Interviewer: The target is a SpoVT-AbrB domain-containing protein from unclassified Chloroflexota: MTMTRVVQRVSADGLQLPRELIERWGAQEGQEVVIELARSFIYIVPAELDAVEIADRAATCVFDQVGDATAVGQPERVGERWRVPILLSYRSKQLGVLTYSLRGELLPDESDSAQTMRERSREG

The starting antibody Fv, numbered sequentially along each chain, is: VH: QVQLQQSGPELVKPGASVKISCKASGYTLTGPQVNWVKQRPGQGLEWIGRIFLSDGKTNYSEKFKGKATLTADKSSSTAYMHLSSLTSVDSAVYFCARNEYNYLSGTFSIYWGQGTSVTVSS VL: DILLTQSPAILSVSPGERVSLSCRASQSIGGSLHWYQQRTNGSPRPLIKYASQSVSGIPSRFSGSGSGTDFTLNINSVESEDIADYFCQQIESLPKTFGAGTKLELK

Here is the predicted structure of the unmutated complex.
């Protein structure tokens, strides 16, 4: 793939990136980014969620899909993933794990399904 | 200590609408949801529905679909319930209840608002 | 919808007595049950979460037990401030549902 180079003019409104460049980068409309200034560079990278934000998404997911008797354990950062243990609220039992990208996207192929976790919640 | 403050009493005519607010003081933990509950005089409690503050997702009891609409403002920790086309059977006290979970301590907590009285009179 | 049946509907007691309030679910809900107290003109007050777990600030005379379909709230020495309605709530499935309650009153 040939490197894409675009020349842009800094204006009173700042620096505007062309939509074509954003689309090739893979960013979506409404997506948040982090703009980092170094000595001679500006880096633009996707915003990543912290453990609290990941736990919040996981809790919302399982309270909706599994039930209010679920609990969210401490999210663990594993490489480019968040892994979130899901527990039964009224006894010591792990129901499964939800896996998220660093940007907070649930990865179904790397996660236990809600159906599986519901079935486990009923096992003695 | 978390406190839920609901908006004040409403006296309205049939056919009107009301919007009840439920504001939390204190910080939000993981997976907070606000549940709404109806209680008519001398009767039990009925679950209306819930809203998740993180993403605004809602679930409604079938009985209240079309009657209640739940919204939230995450930045102010405020949930709202809009009740439409009010009739005498809608006269009740309406409670919000906020469920919070702290994943670090494993603590689950439930906080209730003081209730909002809605009276529909002709 | 999961039906919760509470009994008795009304319970008259003297201070110091031990009481047990029953909540029975129409299908198994595991431990997905909360107990509440509601005084006249008051808001529901959580007493017991997940069938048997204590709630911060609730006197130790309140305890809960049960799993599956049969649940009990115990008050091991009733005080005059305990005069209230008591109800259970299941949170296993939507719609969440409440029992009709037990009214606790003094003789």
């Amino acid at each position: 793939m040939t490197m894409t180079r675009v020349v842009q003019r800094v204006s009173a409104d700042g620096l505007q990136l062309p939509r074509e460049l954003i689309e090739r980068w893979g960013a979506q409309e409404g997506q948040e980014v982090v703009i980092e200034l170094a000595r001679s560079f500006i880096y633009i990278v996707p915003a990543e969620l912290d453990a609290v934000e990941i736990a919040d998404r996981a809790a919302t997911c399982v309270f909706d899909q599994v039930g209010d008797a679920t609990a969210v354990g401490q999210p663990e950062r594993v490489g480019e993933r968040w892994r979130v243990p899901i527990l039964l609220s009224y006894r010591s039992k792990q129901l499964g794990v939800l896996t998220y990208s660093l940007r907070g996207e649930l990865l179904p192929d790397e996660s236990d399904s809600a159906q599986t976790m519901r079935e486990r919640s009923r096992e003695g | 200590q978390v406190q839920l403050q609901q908006s004040g009493p409403e006296l309205v005519k049939p056919g009107a609408s009301v919007k009840i607010s439920c504001k939390a003081s204190g910080y939000t933990l993981t997976g907070p949801q606000v549940n709404w509950v109806k209680q008519r005089p001398g009767q039990g409690l009925e679950w209306i529905g819930r809203i998740f503050l993180s993403d605004g997702k809602t679930n409604y009891s079938e009985k209240f679909k079309g009657k209640a609409t739940l919204t939230a403002d995450k930045s102010s920790s405020t949930a709202y319930m809009h009740l439409s086309s009010l009739t005498s059977v809608d006269s009740a006290v309406y409670f919000c209840a906020r469920n919070e979970y702290n994943y670090l301590s494993g603590t689950f907590s439930i906080y209730w608002g003081q209730g909002t009285s809605v009276t529909v009179s002709s | 919808d999961i039906l919760l049946t509470q009994s008795p509907a009304i319970l008259s007691v003297s201070p110091g007595e031990r009481v047990s309030l029953s909540c029975r679910a129409s299908q198994s809900i595991g431990g997905s049950l909360h107990w509440y107290q509601q005084r006249t003109n008051g808001s529901p007050r959580p007493l017991i979460k997940y069938a048997s777990q204590s709630v911060s600030g609730i006197p130790s005379r309140f305890s809960g037990s049960g799993s599956g379909t049969d649940f009990t709230l115990n008050i091991n020495s009733v005080e005059s401030e305990d005069i209230a309605d008591y109800f259970c709530q299941q949170i296993e499935s939507l719609p969440k549902t409440f029992g009709a309650g037990t009214k606790l009153e003094l003789k």

Designer: All structures and binding effects here are model predictions, so experiments might show something different.

Interviewer: What does light-chain S to T at position 32 do?

Designer: It scores below the starting design, which remains our reference. In CDR-L1, serine only grazes target A69 and Y90, whereas threonine rests against both. However, light-chain I91 loses target A69 and heavy-chain T30 loses target D56, so the added methyl may disturb the fit.

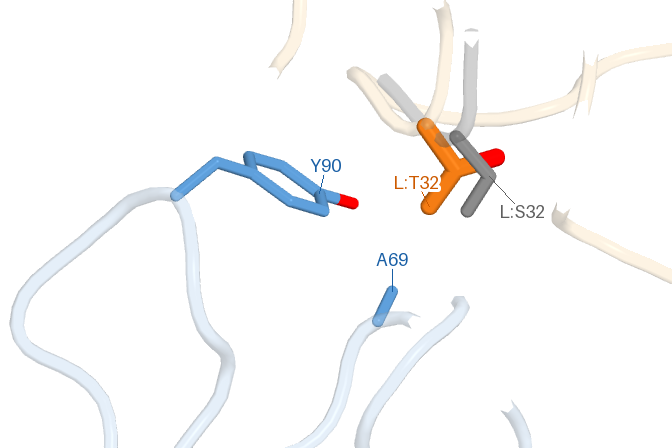
Light-chain S to T at position 32, with the old side chain gray, the new one orange, and target A69 and Y90 blue. Dashes in these pictures mark polar contacts in a single prediction; the text follows the consensus of the predictions, so the two can differ.

Interviewer: And heavy-chain F to W at position 52?

Designer: That is predicted to destabilize the complex. This CDR-H2 phenylalanine lies against T60, F63 and D64 on a target helix. Tryptophan loses target T60, as does the hydrogen bond from heavy-chain S54. Despite gains elsewhere, the larger ring seems to fit less well.

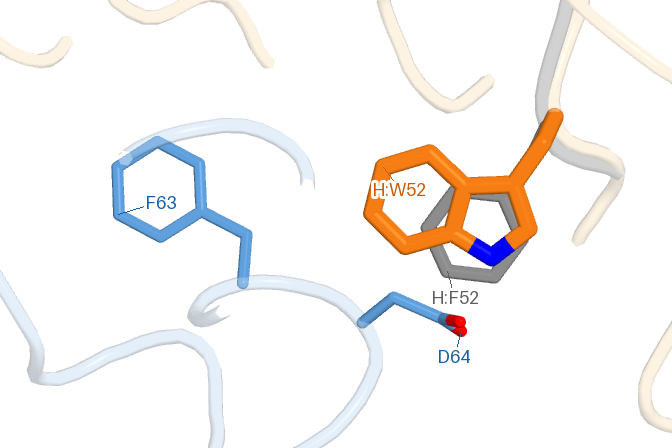
Heavy-chain F to W at position 52 near target F63 and D64, with the old binder overlaid on the new pose.

Interviewer: What about two heavy-chain edits, D to N at position 55 and K to R at position 57?

Designer: The pair scores above the reference, and both carry forward. In CDR-H2, position 55 still only brushes target T60, while arginine keeps lysine's packing and salt bridge with target D64. Removing negative charge near an acidic surface may help, but neither edit can be credited alone.

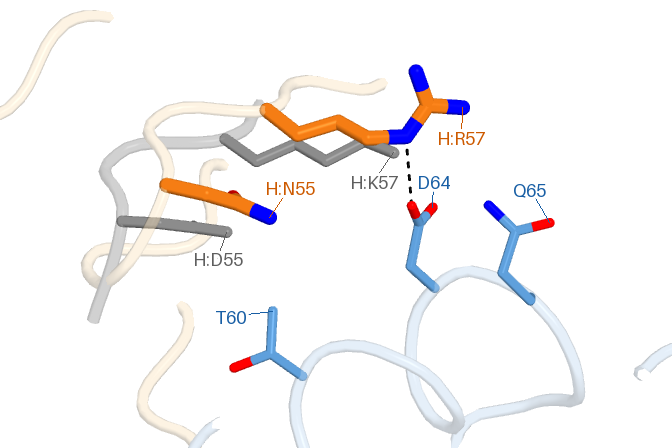
Heavy-chain D to N at position 55 and K to R at position 57, with target T60, D64 and Q65.

Interviewer: How does light-chain I to R at position 91 fare?

Designer: It scores below the reference. Isoleucine in CDR-L3 sits against target D68 and A69. Arginine adds a salt bridge to the former but leaves the latter, and heavy-chain Y101 loses its hydrogen bond to the target V72 backbone. The new charge pair apparently cannot compensate.

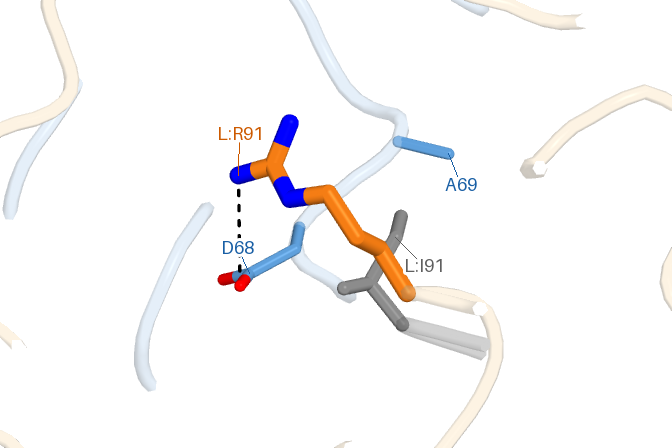
Light-chain I to R at position 91, with target D68 and A69.

Interviewer: Suppose the heavy chain takes R to S at position 50 and Y to Q at position 101?

Designer: Together they are predicted to destabilize the complex. Serine in CDR-H2 gives up salt bridges to target D64 and D68. Glutamine in CDR-H3 keeps target A71 and the backbone hydrogen bond to V72, but loses tyrosine's packing against target F63 and V72. Either loss could matter.

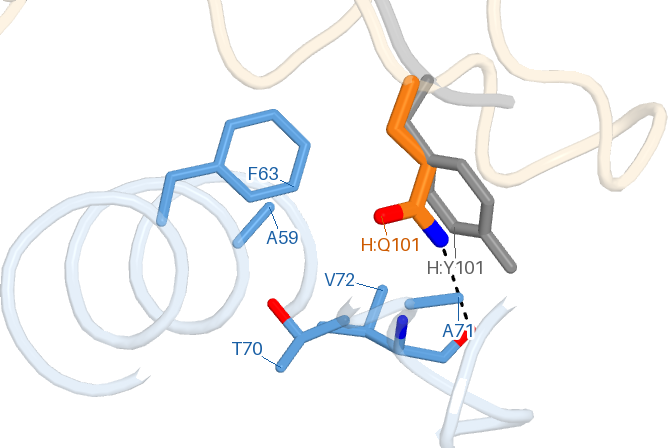
Heavy-chain Y to Q at position 101, with target A59, F63, T70, A71 and V72.

Interviewer: What happens with heavy-chain F to V at position 52?

Designer: This trial scores far below the reference. Valine hardly reaches target T60 and D64 and loses F63. Heavy-chain F108 picks up target F63, but a short, branched side chain seems unable to replace the ring's broad surface.

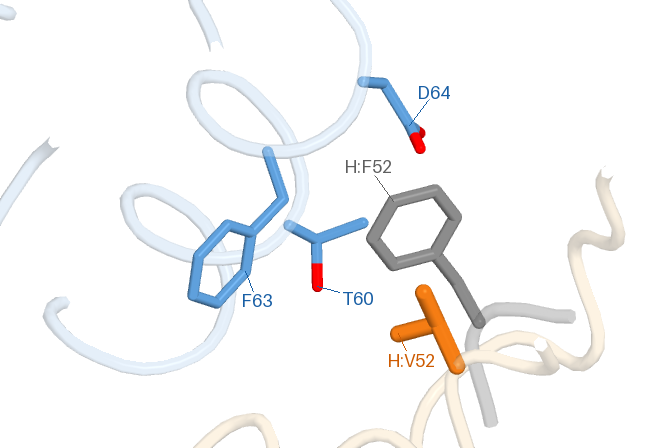
Heavy-chain F to V at position 52, with target T60, F63 and D64.

Interviewer: And heavy-chain P to S at position 32?

Designer: Serine is predicted to stabilize the complex and joins the reference. Both residues only skim target D56, so contacts don't explain the gain. Replacing rigid proline might let CDR-H1 settle more comfortably.

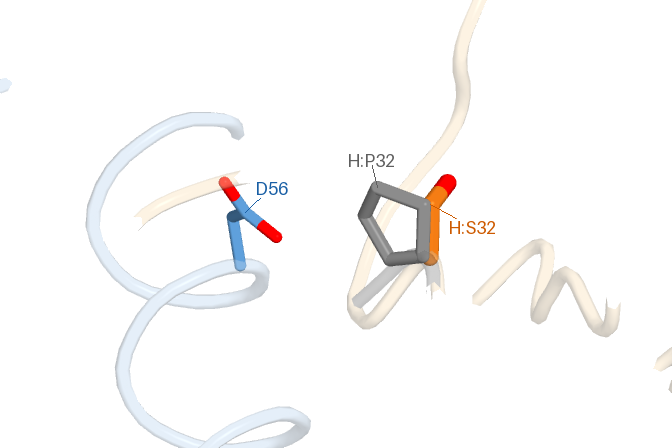
Heavy-chain P to S at position 32, with target D56.

Interviewer: What comes of heavy-chain R to M at position 57?

Designer: Methionine scores below arginine. It still lies against target D64 but cannot form the salt bridge, and heavy-chain Y101 loses target F63. That suggests the positive charge matters beyond the side chain's length.

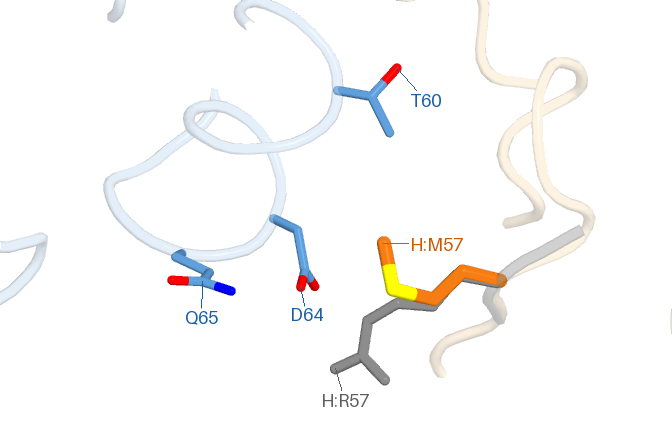
Heavy-chain R to M at position 57, with target T60, D64 and Q65.

Interviewer: How about light-chain K to R at position 96?

Designer: The edit is predicted to destabilize the complex. Either residue forms a salt bridge from CDR-L3 to target D68, so the contacts offer no explanation. Arginine's broader tip may be harder to accommodate.

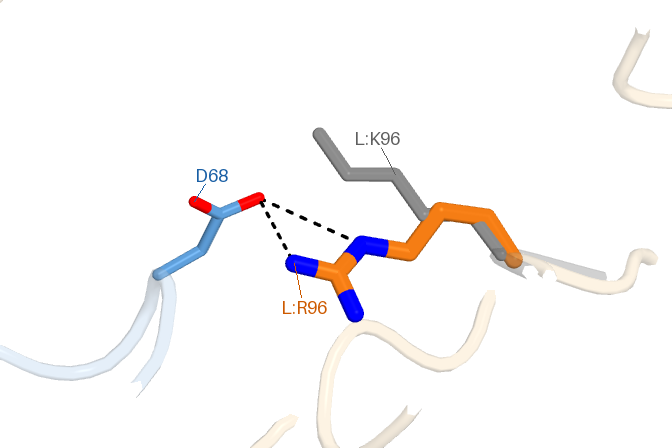
Light-chain K to R at position 96, with target D68.

Interviewer: Where does heavy-chain Y to R at position 103 land?

Designer: It scores far below the reference. This CDR-H3 tyrosine spans target V52, A55, Q74 and P75, and arginine retains only V52. Hydrogen bonds from heavy-chain G31 to target D56 and heavy-chain S54 to target T60 also disappear as contacts rearrange. The ring probably anchors the binder across helix and loop.

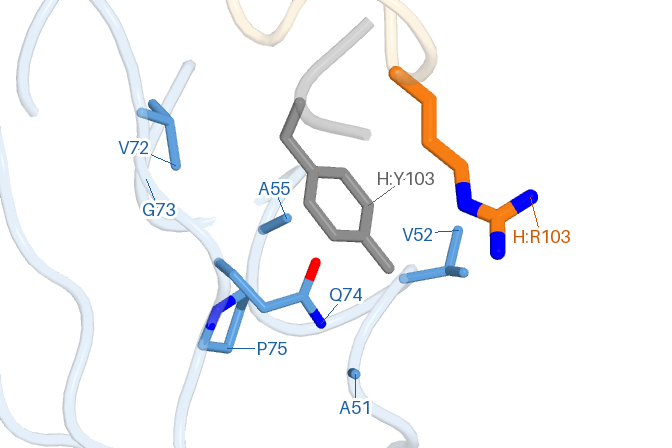
Heavy-chain Y to R at position 103, with target A51, V52, A55, V72, G73, Q74 and P75.

Interviewer: And heavy-chain F to H at position 52?

Designer: Histidine scores below phenylalanine. It keeps target T60, F63 and D64, although heavy-chain R57 no longer packs against target D64. A smaller, more polar ring may match this patch less well.

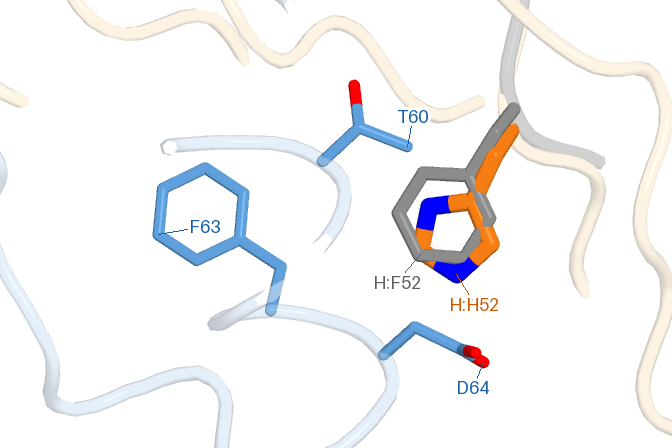
Heavy-chain F to H at position 52, with target T60, F63 and D64.

Interviewer: What about light-chain S to V at position 32?

Designer: Valine is predicted to destabilize the complex. Like threonine, it presses against target A69 and Y90 while light-chain I91 loses target A69. Both are branched near the backbone, which points to shape more than polarity.

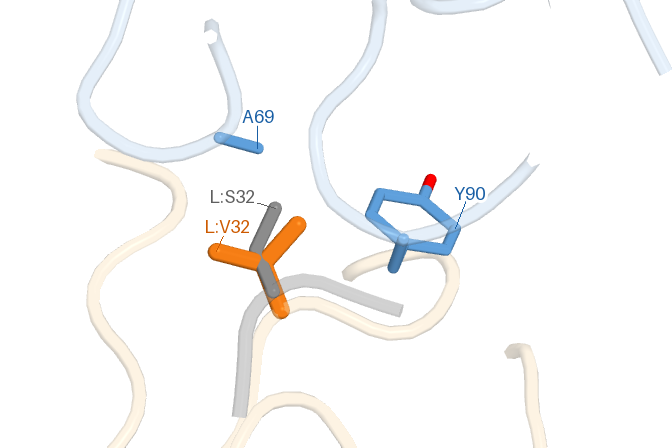
Light-chain S to V at position 32, with target A69 and Y90.

Interviewer: What does heavy-chain F to R at position 108 do?

Designer: It scores above the reference and is kept. Phenylalanine here in CDR-H3 has no lasting target contact. Arginine lies against target F63 and D68 and hydrogen-bonds to the latter's backbone, while heavy-chain L104 gains target Q74. Its reach and hydrogen-bonding tip probably suit this acidic region.

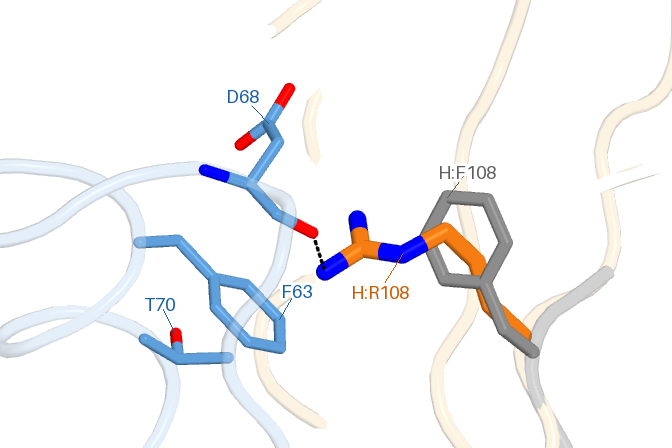
Heavy-chain F to R at position 108, with target F63, D68 and T70.

Interviewer: And heavy-chain S to D at position 32?

Designer: Aspartate scores below serine. Contact with target D56 stays marginal. Heavy-chain R50 gains a salt bridge to target D64, but heavy-chain R108 loses its packing against target D68, so the cost may be indirect.

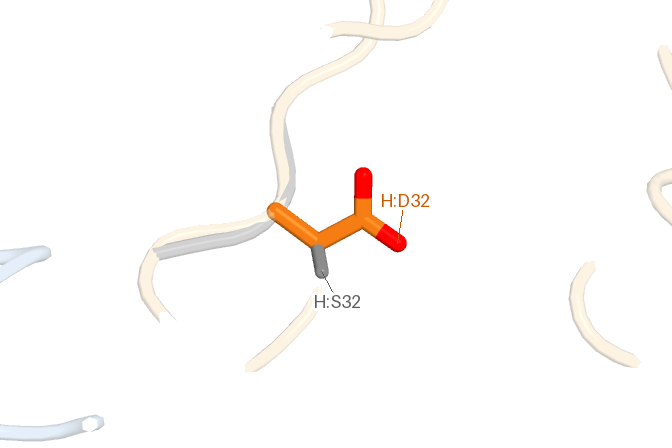
Heavy-chain S to D at position 32, with no target residue close enough to draw.

Interviewer: What if heavy-chain S to I at position 32 comes with heavy-chain F to L at position 52?

Designer: That combination is predicted to destabilize the complex greatly. Isoleucine still only grazes target D56, and leucine keeps phenylalanine's partners. Heavy-chain S54 and N55 gain contacts, but heavy-chain Y101 and R108 lose packing against target F63 and D68, respectively. The trial cannot separate the edits' effects.

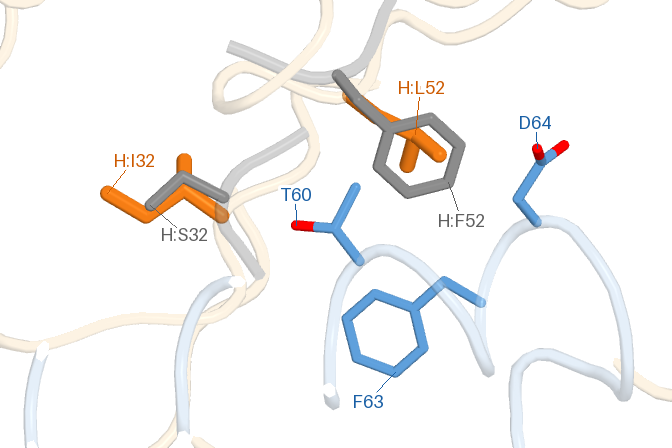
Heavy-chain S to I at position 32 and F to L at position 52, with target T60, F63 and D64.

Interviewer: How does heavy-chain Y to N at position 101 fare?

Designer: It scores below the reference. Asparagine keeps target A71 and V72, including the backbone hydrogen bond, but trades target F63 for A59. Other contacts come and go. Glutamine here also loses target F63, suggesting that the ring supplies packing an amide cannot.

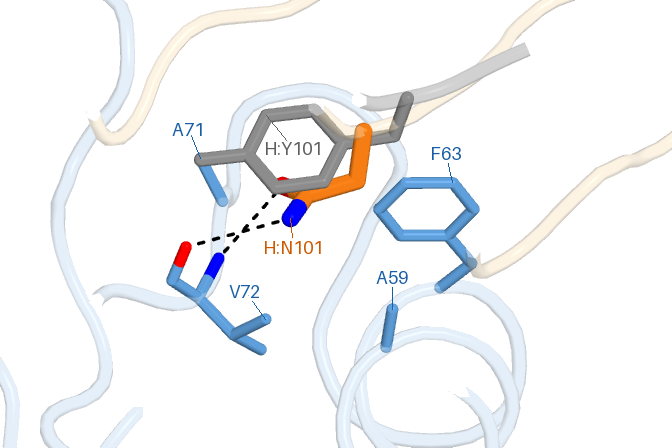
Heavy-chain Y to N at position 101, with target A59, F63, A71 and V72.

Interviewer: And heavy-chain S to R at position 32?

Designer: Arginine is predicted to destabilize the complex. Like serine, it scarcely meets target D56, and heavy-chain R108 again loses packing against target D68. Since both charges fare worse than serine, size may matter more than sign.

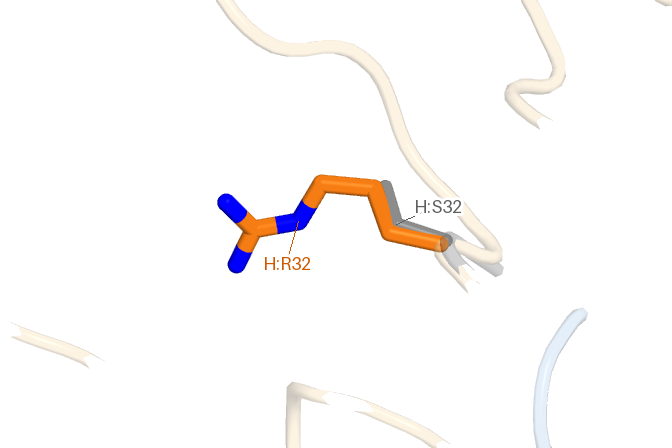
Heavy-chain S to R at position 32, with no target residue close enough to draw.

Interviewer: Which design comes out best overall?

Designer: The one with four heavy-chain edits: P to S at position 32, D to N at position 55, K to R at position 57 and F to R at position 108. It scores far above the start, with a confidently predicted interface: VH: QVQLQQSGPELVKPGASVKISCKASGYTLTGSQVNWVKQRPGQGLEWIGRIFLSNGRTNYSEKFKGKATLTADKSSSTAYMHLSSLTSVDSAVYFCARNEYNYLSGTRSIYWGQGTSVTVSS VL: DILLTQSPAILSVSPGERVSLSCRASQSIGGSLHWYQQRTNGSPRPLIKYASQSVSGIPSRFSGSGSGTDFTLNINSVESEDIADYFCQQIESLPKTFGAGTKLELK

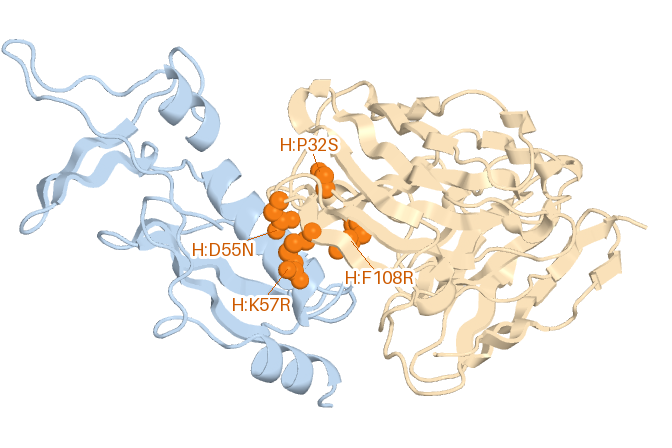
The final complex, with the target pale blue, the binder pale orange and side chains that differ from the start as orange spheres.

Interviewer: What does this target want from a binder?

Designer: The predictions favor aromatic packing beside well-placed positive charges. Heavy-chain F52 covers target T60, F63 and D64. Heavy-chain Y101 meets target F63, A71 and V72, and heavy-chain Y103 spans target V52, A55, Q74 and P75. Light-chain Y50 adds packing against target A69, S89 and Y90, though no trial tests it.

For the acidic patch, they favor heavy-chain R57 at target D64, with heavy-chain R50 and light-chain K96 pairing with target D68 and heavy-chain R108 reaching its backbone. At position 32 of both chains, small serine does best among the residues tried.

They argue against replacing the rings at heavy-chain 52, 101 and 103, enlarging either serine, or adding a salt bridge at the expense of existing contacts, as at light-chain I91. Even swapping lysine for arginine depends on the local fit.